Biochemist: Which surface of the target, cytidylate kinase from Nitrososphaerota, does this minibinder cover?

Structural biologist: A helix near the C-terminus, a neighboring strand and the surrounding loops. All structures and binding outcomes here come from computation, not measurement.

Biochemist: The target sequence is MSKVVICVSGFAGSGKSTLCRKLAEALNLRYVSGGDGLKLLAIERGYSPGGEEWWETSEGFKFLEERLKNPEFDKEVDRKLLELAEEGNIVIDSWVLPWLYKGGFNIWLKAKPEVRAKRLSERSKVSVEEARKMLQRRDRESSDLYRRLYGIELGKDFEPFHLILDTSNLDEESVFKIALTAVREFFKL

The starting binder is QEFDDEEGDERVISMFEKLKEVVKEILEERGDDDDLDEEELEEKVARWPGKRLYERYKKIKKR

Predicted complex (target, then binder):
Amino acid sequence: MSKVVICVSGFAGSGKSTLCRKLAEALNLRYVSGGDGLKLLAIERGYSPGGEEWWETSEGFKFLEERLKNPEFDKEVDRKLLELAEEGNIVIDSWVLPWLYKGGFNIWLKAKPEVRAKRLSERSKVSVEEARKMLQRRDRESSDLYRRLYGIELGKDFEPFHLILDTSNLDEESVFKIALTAVREFFKL
Amino acid sequence: QEFDDEEGDERVISMFEKLKEVVKEILEERGDDDDLDEEELEEKVARWPGKRLYERYKKIKKR
């Protein structure tokens, strides 16, 4: 029996959403994002979230600070992701689900800070220096959030992960080929 | 779910041999792999795939 649950984690600029979409399409799986669930809560709170670049805007950082003060926002989204993972047949874009759910195949995507900064710089049309500052802030505040919420040391503790991929020197198709190979072997697909 | 004891060892070996193959193909397409021996290729697999399963793979290969 193949209950397929794949979780992809990683800091901003690591390529999570692209990999998730490719895996979901290739394996005919549902795709869900914890970030999208958080954006729905942000809308209820009066924010106007956009694409992935929104998280590094002043609105995005203001919402992150609100999440630090209101841990139930993240717990509600994570509870829903756990319910979806129990159903199976899914790829989940979530920074922390691997510590919360057992039984999936968990991938951490990493990239060198300068590579992440260049990717954000191009995406958001800001200087690389400004992108680096935005990412440093987001990494720090997000790490603080998950340390407080679950006792997790993001980017330092990899205990629940099966595969750690450095995307710094790989194109999206190469990252996908490696991840797909591992997933097929893990689930006997 | 982790691999079990006996079947799990075979699956860990299969996973890393297939990861090694796909990494080799990627490097060939880039022109990077002309003189790689098996030890250097295994090193590149370890750097790109996860360390947790790779360390188990190394333990199995030592036996």
């Amino acid at each position: 029996m193949s209950k397929v649950v794949i979780c992809v984690s990683g800091f901003a600029g690591s390529g999570k959403s692209t990999l998730c979409r490719k895996l979901a399409e290739a394996l005919n799986l549902r795709y869900v994002s914890g970030g999208d669930g958080l954006k729905l809560l942000a809308i209820e709170r009066g924010y106007s979230p956009g694409g992935e670049e929104w998280w590094e805007t002043s609105e995005g950082f203001k919402f992150l600070e609100e999440r630090l003060k209101n841990p139930e926002f993240d717990k509600e989204v994570d509870r829903k992701l756990l319910e979806l993972a129990e159903e199976g047949n899914i790829v989940i874009d979530s920074w922390v689900l691997p510590w919360l759910y057992k039984g999936g195949f968990n991938i951490w995507l990493k990239a060198k800070p300068e590579v992440r900064a260049k990717r954000l710089s191009e995406r958001s049309k800001v200087s690389v220096e400004e992108a680096r500052k935005m990412l440093q802030r987001r990494d720090r505040e997000s790490s603080d959030l998950y340390r407080r919420l679950y006792g997790i040391e993001l980017g330092k503790d990899f205990e629940p992960f099966h595969l750690i991929l450095d995307t710094s020197n790989l194109d999206e198709e190469s990252v996908f080929k490696i991840a797909l190979t591992a997933v097929r072997e893990f689930f006997k697909l | 779910q982790e691999f079990d004891d006996e079947e799990g060892d075979e699956r860990v070996i299969s996973m890393f041999e297939k990861l090694k193959e796909v990494v080799k193909e990627i490097l060939e397409e880039r022109g990077d792999d002309d003189d790689l021996d098996e030890e250097e290729l295994e090193e590149k697999v370890a750097r790109w795939p996860g360390k947790r399963l790779y360390e188990r793979y190394k333990k199995i290969k030592k036996r």

In the opening round, what does changing the binder's lysine 51 to asparagine do to the strength of the complex?

Structural biologist: Lys51, in helix 3, has no lasting target contact. Nothing notable is predicted, so the start remains the running best. Asn51 only grazes the target's Ile164, suggesting a peripheral position.

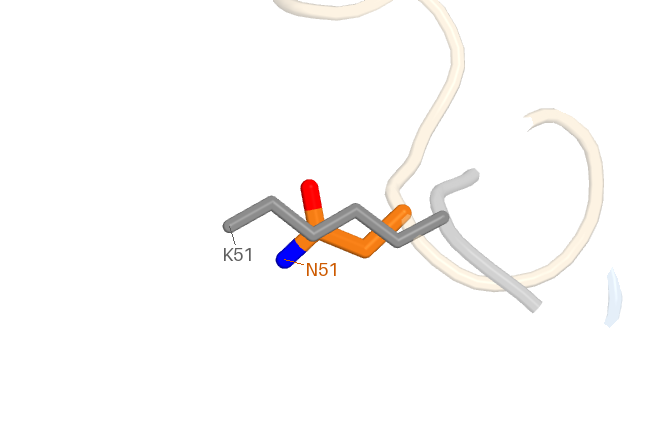
Lysine 51 to asparagine, with no target residue near enough to draw; close-ups show old side chains gray, new ones orange and target residues blue. Each close-up shows one of several predicted models, with close polar atoms joined by dashes; some don't hold up in repeat predictions, and the text doesn't count them.

Biochemist: How does arginine 52 to asparagine compare with the running best?

Structural biologist: Arg52 forms a salt bridge with the target's Glu159. The variant probably matches the reference and is not kept. Asn52 hydrogen-bonds to the target's Phe161 backbone and rests against Ile164, perhaps compensating for the bridge.

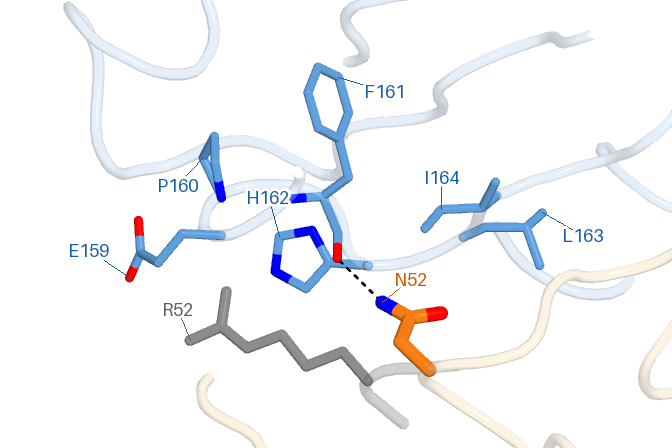
Arginine 52 to asparagine, beside target Glu159, Phe161 and Ile164.

Biochemist: Does arginine 52 to lysine, at that same salt bridge, lose affinity?

Structural biologist: Yes, predicted affinity falls sharply, and no reliable binding arrangement emerges. Positive charge alone is evidently insufficient. Arginine and asparagine both carry planar hydrogen-bonding groups that lysine lacks, which might matter.

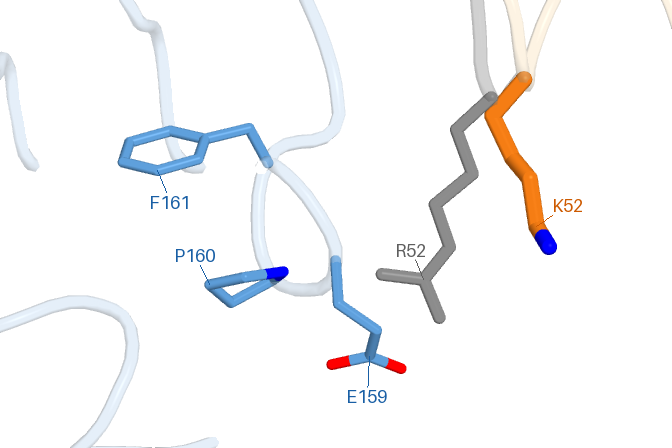
Arginine 52 to lysine, overlaid on the earlier pose near target Glu159 and Phe161.

Biochemist: What do glutamate 7 to glutamine, leucine 19 to glutamate and glutamate 29 to isoleucine do together?

Structural biologist: Glu7, in a loop, pairs with the target's Lys188. In helix 1, Leu19 contacts the target's Ile178, Thr181 and Ala182, while Glu29 pairs with Lys177. The modelled complex is far weaker, its geometry uncertain. Removing salt bridges and burying a carboxylate could both hurt.

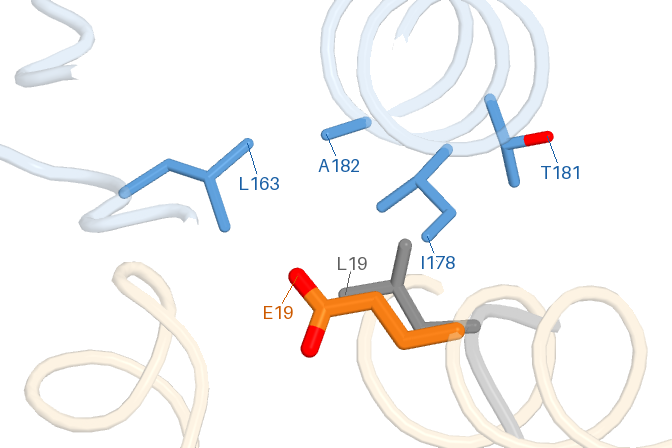
Leucine 19 to glutamate, overlaid on the earlier pose near target Ile178, Thr181 and Ala182.

Biochemist: How does a round of glutamate 7 to aspartate, methionine 15 to glutamine and arginine 52 to aspartate compare?

Structural biologist: Glu7 and Arg52 make the bridges described, and Met15, in helix 1, lies against the target's Glu185 and Phe186. This probably underperforms the running best by far, and cannot be placed reliably. Gln15 may be too polar, or Asp52 repelled by the target's Glu159.

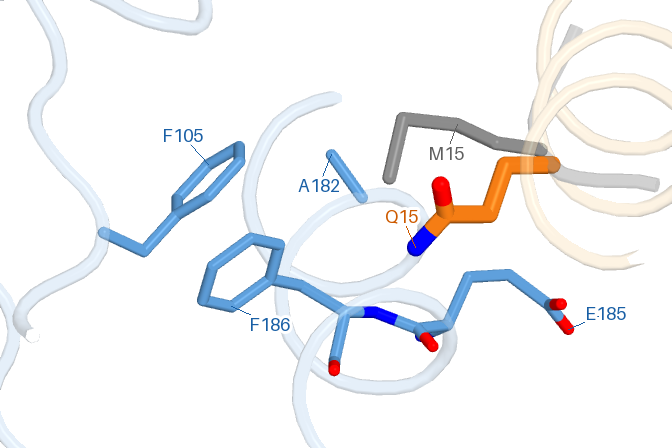
Methionine 15 to glutamine, overlaid on the earlier pose near target Phe105, Glu185 and Phe186.

Biochemist: Is affinity lost with glutamate 2 to proline, serine 14 to alanine and tryptophan 48 to tyrosine?

Structural biologist: Glu2, in the N-terminal loop, brushes the target's His162, Ser14 hydrogen-bonds to its Glu185, and Trp48, in helix 2, skims its Leu163. No, predicted affinity rises, making this the running best. Pro2 meets the target's Phe186, and Ala14 gives up the hydrogen bond. Tyr48 nestles against the target's Leu165, Leu170 and Ile178, with a backbone hydrogen bond to Ile164. The smaller ring may fit better, though no replacement is tested alone.

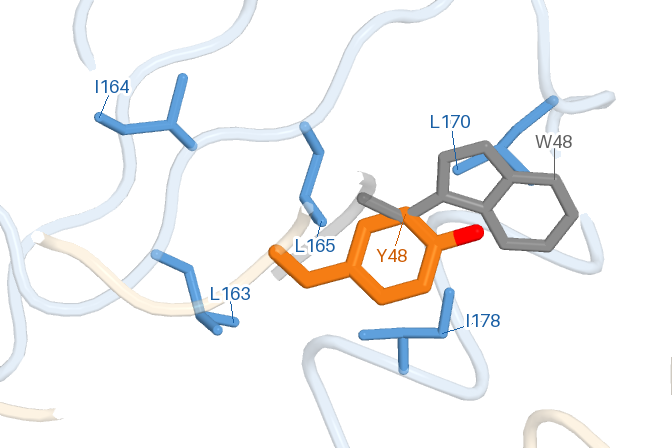
Tryptophan 48 to tyrosine, among target Ile164, Leu165, Leu170 and Ile178.

Biochemist: On that new background, what does methionine 15 to isoleucine do?

Structural biologist: Met15 touches the target's Ala182, Glu185 and Phe186. Predicted strength hardly changes, so methionine stays. Ile15 keeps those partners, suggesting that another medium-sized hydrophobic side chain serves equally well.

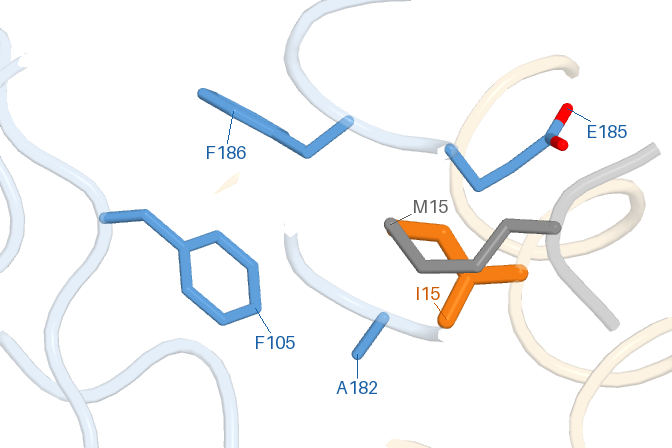
Methionine 15 to isoleucine, facing target Ala182, Glu185 and Phe186.

Biochemist: How do glutamate 7 to tryptophan, alanine 14 to tyrosine and methionine 15 to tryptophan fare?

Structural biologist: Glu7 now only brushes the target's Lys188 and Ala14 its Glu185, while Met15 fills the patch just described. The variant probably falls far below the running best, with no dependable placement. So much aromatic bulk may crowd the target helix.

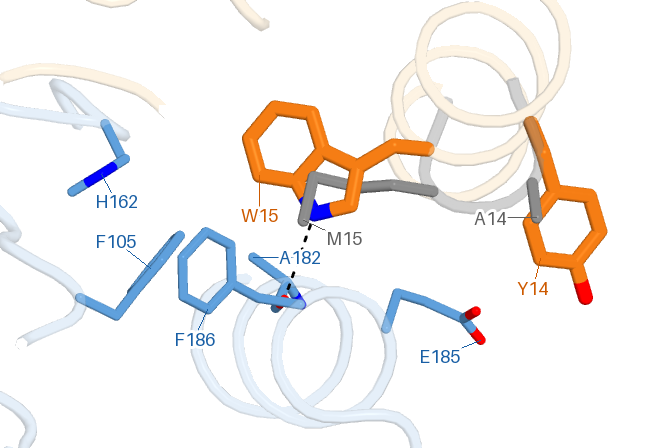
Methionine 15 to tryptophan and alanine 14 to tyrosine, near target Ala182, Glu185 and Phe186.

Biochemist: Does a round of arginine 11 to tyrosine, glutamate 25 to glutamine and arginine 47 to glutamate cost affinity?

Structural biologist: Arg11, in helix 1, hydrogen-bonds to the target's backbone at Glu185 and Phe186, near the like-charged Lys188. Glu25 has no steady partner, and Arg47 grazes the target's Ile164. Yes, predicted affinity drops. Tyr11 leans on the target's Phe186 and Lys188 without those bonds, Gln25 stays unengaged, and Glu47 approaches the target's acidic Asp166. Tyr48 also loses its backbone bond, so several causes are plausible.

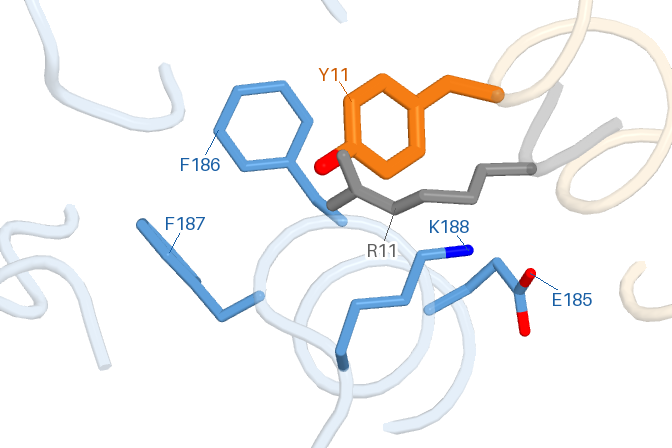
Arginine 11 to tyrosine, beside target Glu185, Phe186 and Lys188.

Biochemist: What do phenylalanine 3 to asparagine, glutamate 7 to glutamine and leucine 19 to isoleucine do to the complex?

Structural biologist: Phe3 rests on the target's Phe186, Glu7 skims its Lys188, and Leu19 contacts its Thr181. The predicted weakening is large. Asn3 and Gln7 hold no contacts, Ile19 shifts to the target's Ala182, and Pro2 leaves Phe186. Lost hydrophobic cover there may contribute.

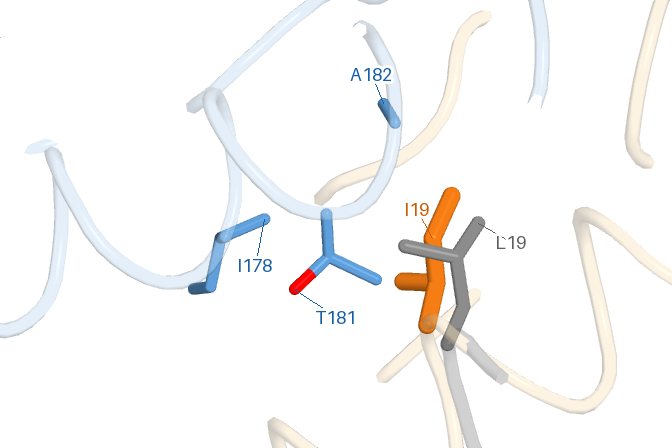
Leucine 19 to isoleucine, near target Ile178, Thr181 and Ala182.

Biochemist: How do lysine 18 to tyrosine, valine 22 to leucine and arginine 30 to tyrosine compare with the running best?

Structural biologist: Along helix 1, Lys18 lies against the target's Glu185, Val22 against Lys177, Ile178 and Thr181, and Arg30 just reaches Asn169 and Leu170. The variant probably does far worse, with no trustworthy arrangement. Leucine may overfill valine's space, but the effects cannot be separated.

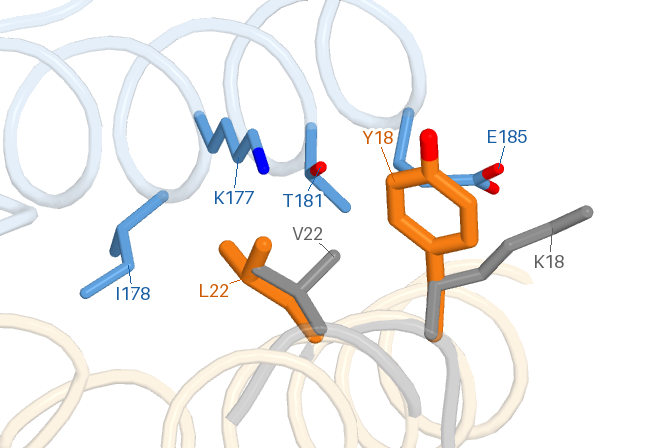
Lysine 18 to tyrosine and valine 22 to leucine, overlaid on the earlier pose near target Lys177, Ile178, Thr181 and Glu185.

Biochemist: Does isoleucine 26 to tryptophan lose affinity?

Structural biologist: Ile26, in helix 1, sits against the target's Ser174 and Ile178. Yes, the computed loss is large, leaving the binder's position uncertain. The indole ring is probably too big for this site.

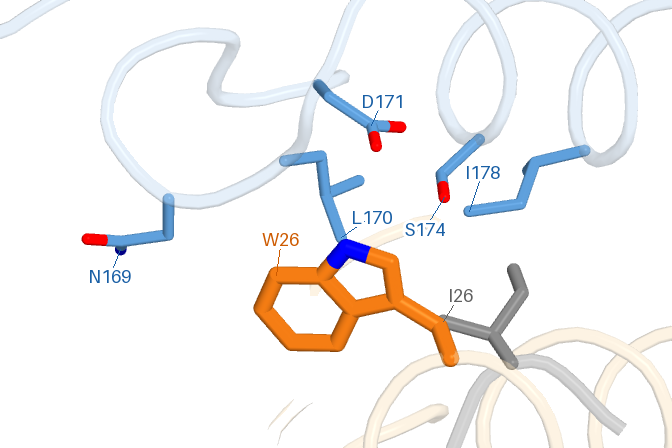
Isoleucine 26 to tryptophan, near target Leu170, Ser174 and Ile178.

Biochemist: What does proline 49 to threonine do to binding strength?

Structural biologist: Pro49, in helix 2, lightly touches the target's His162 and Leu163. The modelled complex becomes far stronger, and this is the new running best. Thr49 settles against Leu163 and forms a backbone hydrogen bond with the target's Ile164. Threonine favors extended conformations and has the backbone NH that proline lacks, which may help this segment pair with the strand. Pro2 also moves onto the target's Glu159, Pro160 and Phe161.

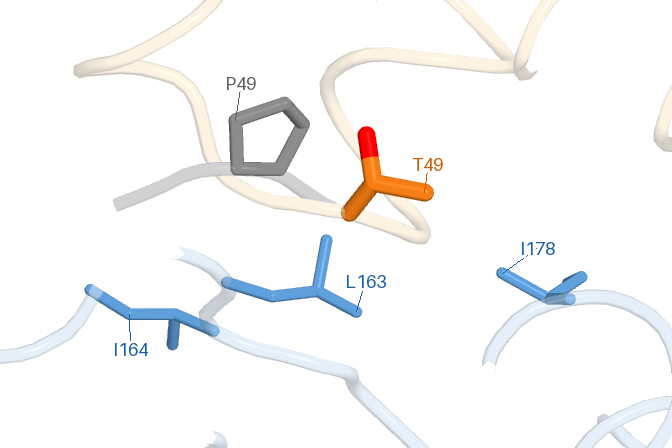
Proline 49 to threonine, with the old binder overlaid on the new pose near target Leu163 and Ile164.

Biochemist: How does proline 2 to serine compare with that design?

Structural biologist: Pro2 lies along the target loop from Glu159 to His162. The variant probably underperforms, so proline stays. Ser2 makes no lasting contact, suggesting that the rigid, nonpolar ring holds this end in place.

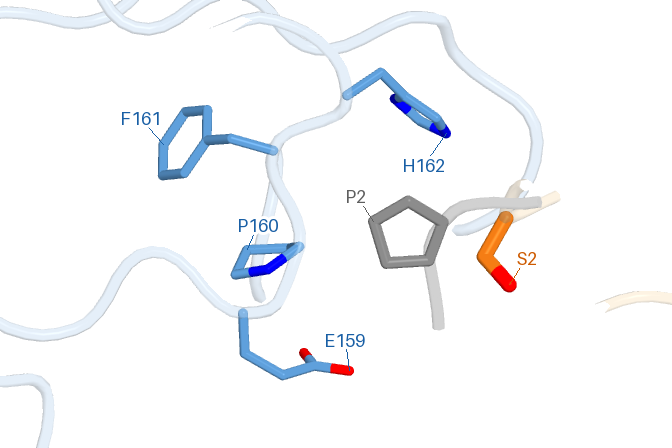
Proline 2 to serine, beside target Glu159, Pro160, Phe161 and His162.

Biochemist: Is affinity lost with glutamine 1 to tyrosine, lysine 18 to tyrosine and valine 23 to methionine?

Structural biologist: Gln1 contacts the target's Glu159, Lys18 its Glu185, and Val23 its Ile178. Yes, predicted affinity falls steeply. Tyr1 only skims the target loop, Tyr18 still meets Glu185 but without a positive charge, and Met23 scarcely reaches Ile178. Looser packing and lost attraction could both contribute.

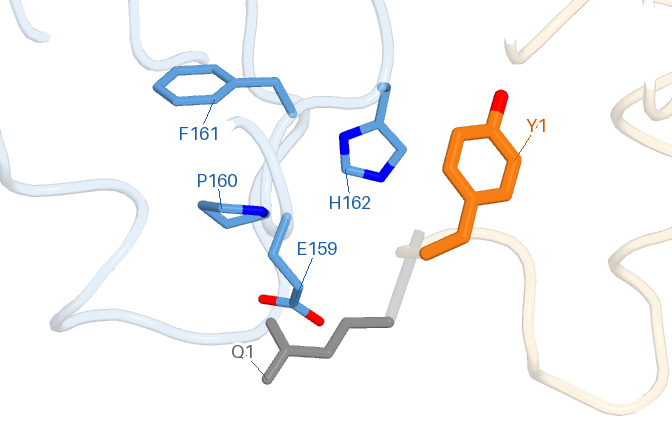
Glutamine 1 to tyrosine, near target Glu159, Phe161 and His162.

Biochemist: What does arginine 30 to glutamine do?

Structural biologist: Arg30 now forms a salt bridge with the target's Asp171 and a hydrogen bond with its Ser174. Nothing notable changes in the prediction, and arginine stays. Gln30 merely brushes Ser174, so those bonds apparently add little.

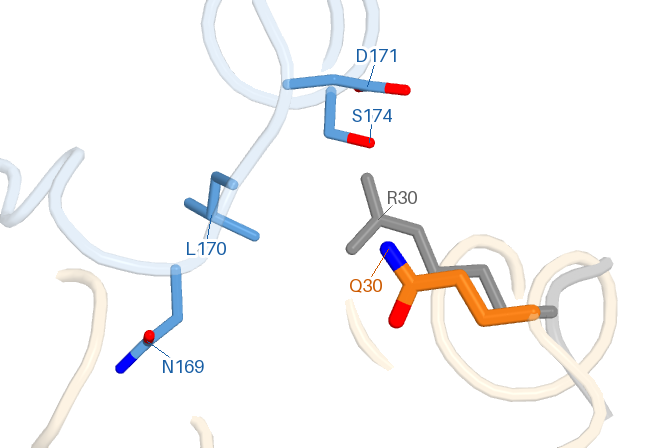
Arginine 30 to glutamine, beside target Asp171 and Ser174.

Biochemist: Which design is best overall?

Structural biologist: The one carrying Pro2, Ala14, Tyr48 and Thr49, predicted to bind far better than the start: QPFDDEEGDERVIAMFEKLKEVVKEILEERGDDDDLDEEELEEKVARYTGKRLYERYKKIKKR

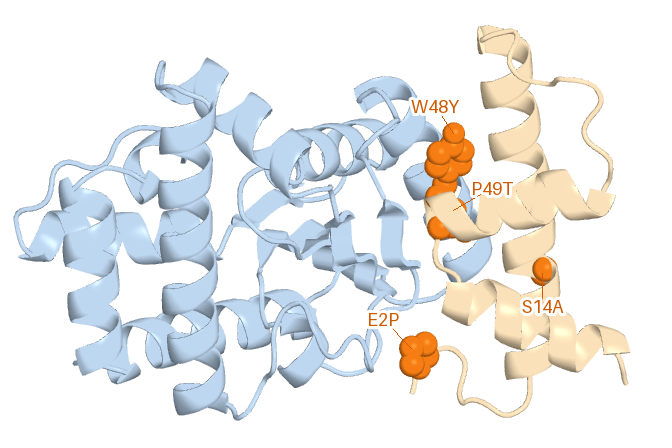
The final complex, with the target pale blue, the binder pale orange and side chains differing from the start as orange spheres.

Biochemist: So what does this target want from a binder?

Structural biologist: The predictions favor backbone pairing with the target's Ile164 and Asp166 through binder residues 48 to 50, with threonine at 49 the clearest gain and Tyr48 against the target's Leu170. Along the target helix, they favor modest hydrophobic side chains: methionine or isoleucine at binder position 15, isoleucine at 26 and, less certainly, valines at 22 and 23. Proline at 2 suits the target loop, Phe3 covers the target's Phe186, and position 52 accepts arginine or asparagine. Positions 30 and 51 tolerate neutral amides. The predictions disfavor tryptophan at 26, lysine at 52 and serine at 2 and, judging only from combined replacements, added bulk or polarity on the hydrophobic face of helix 1.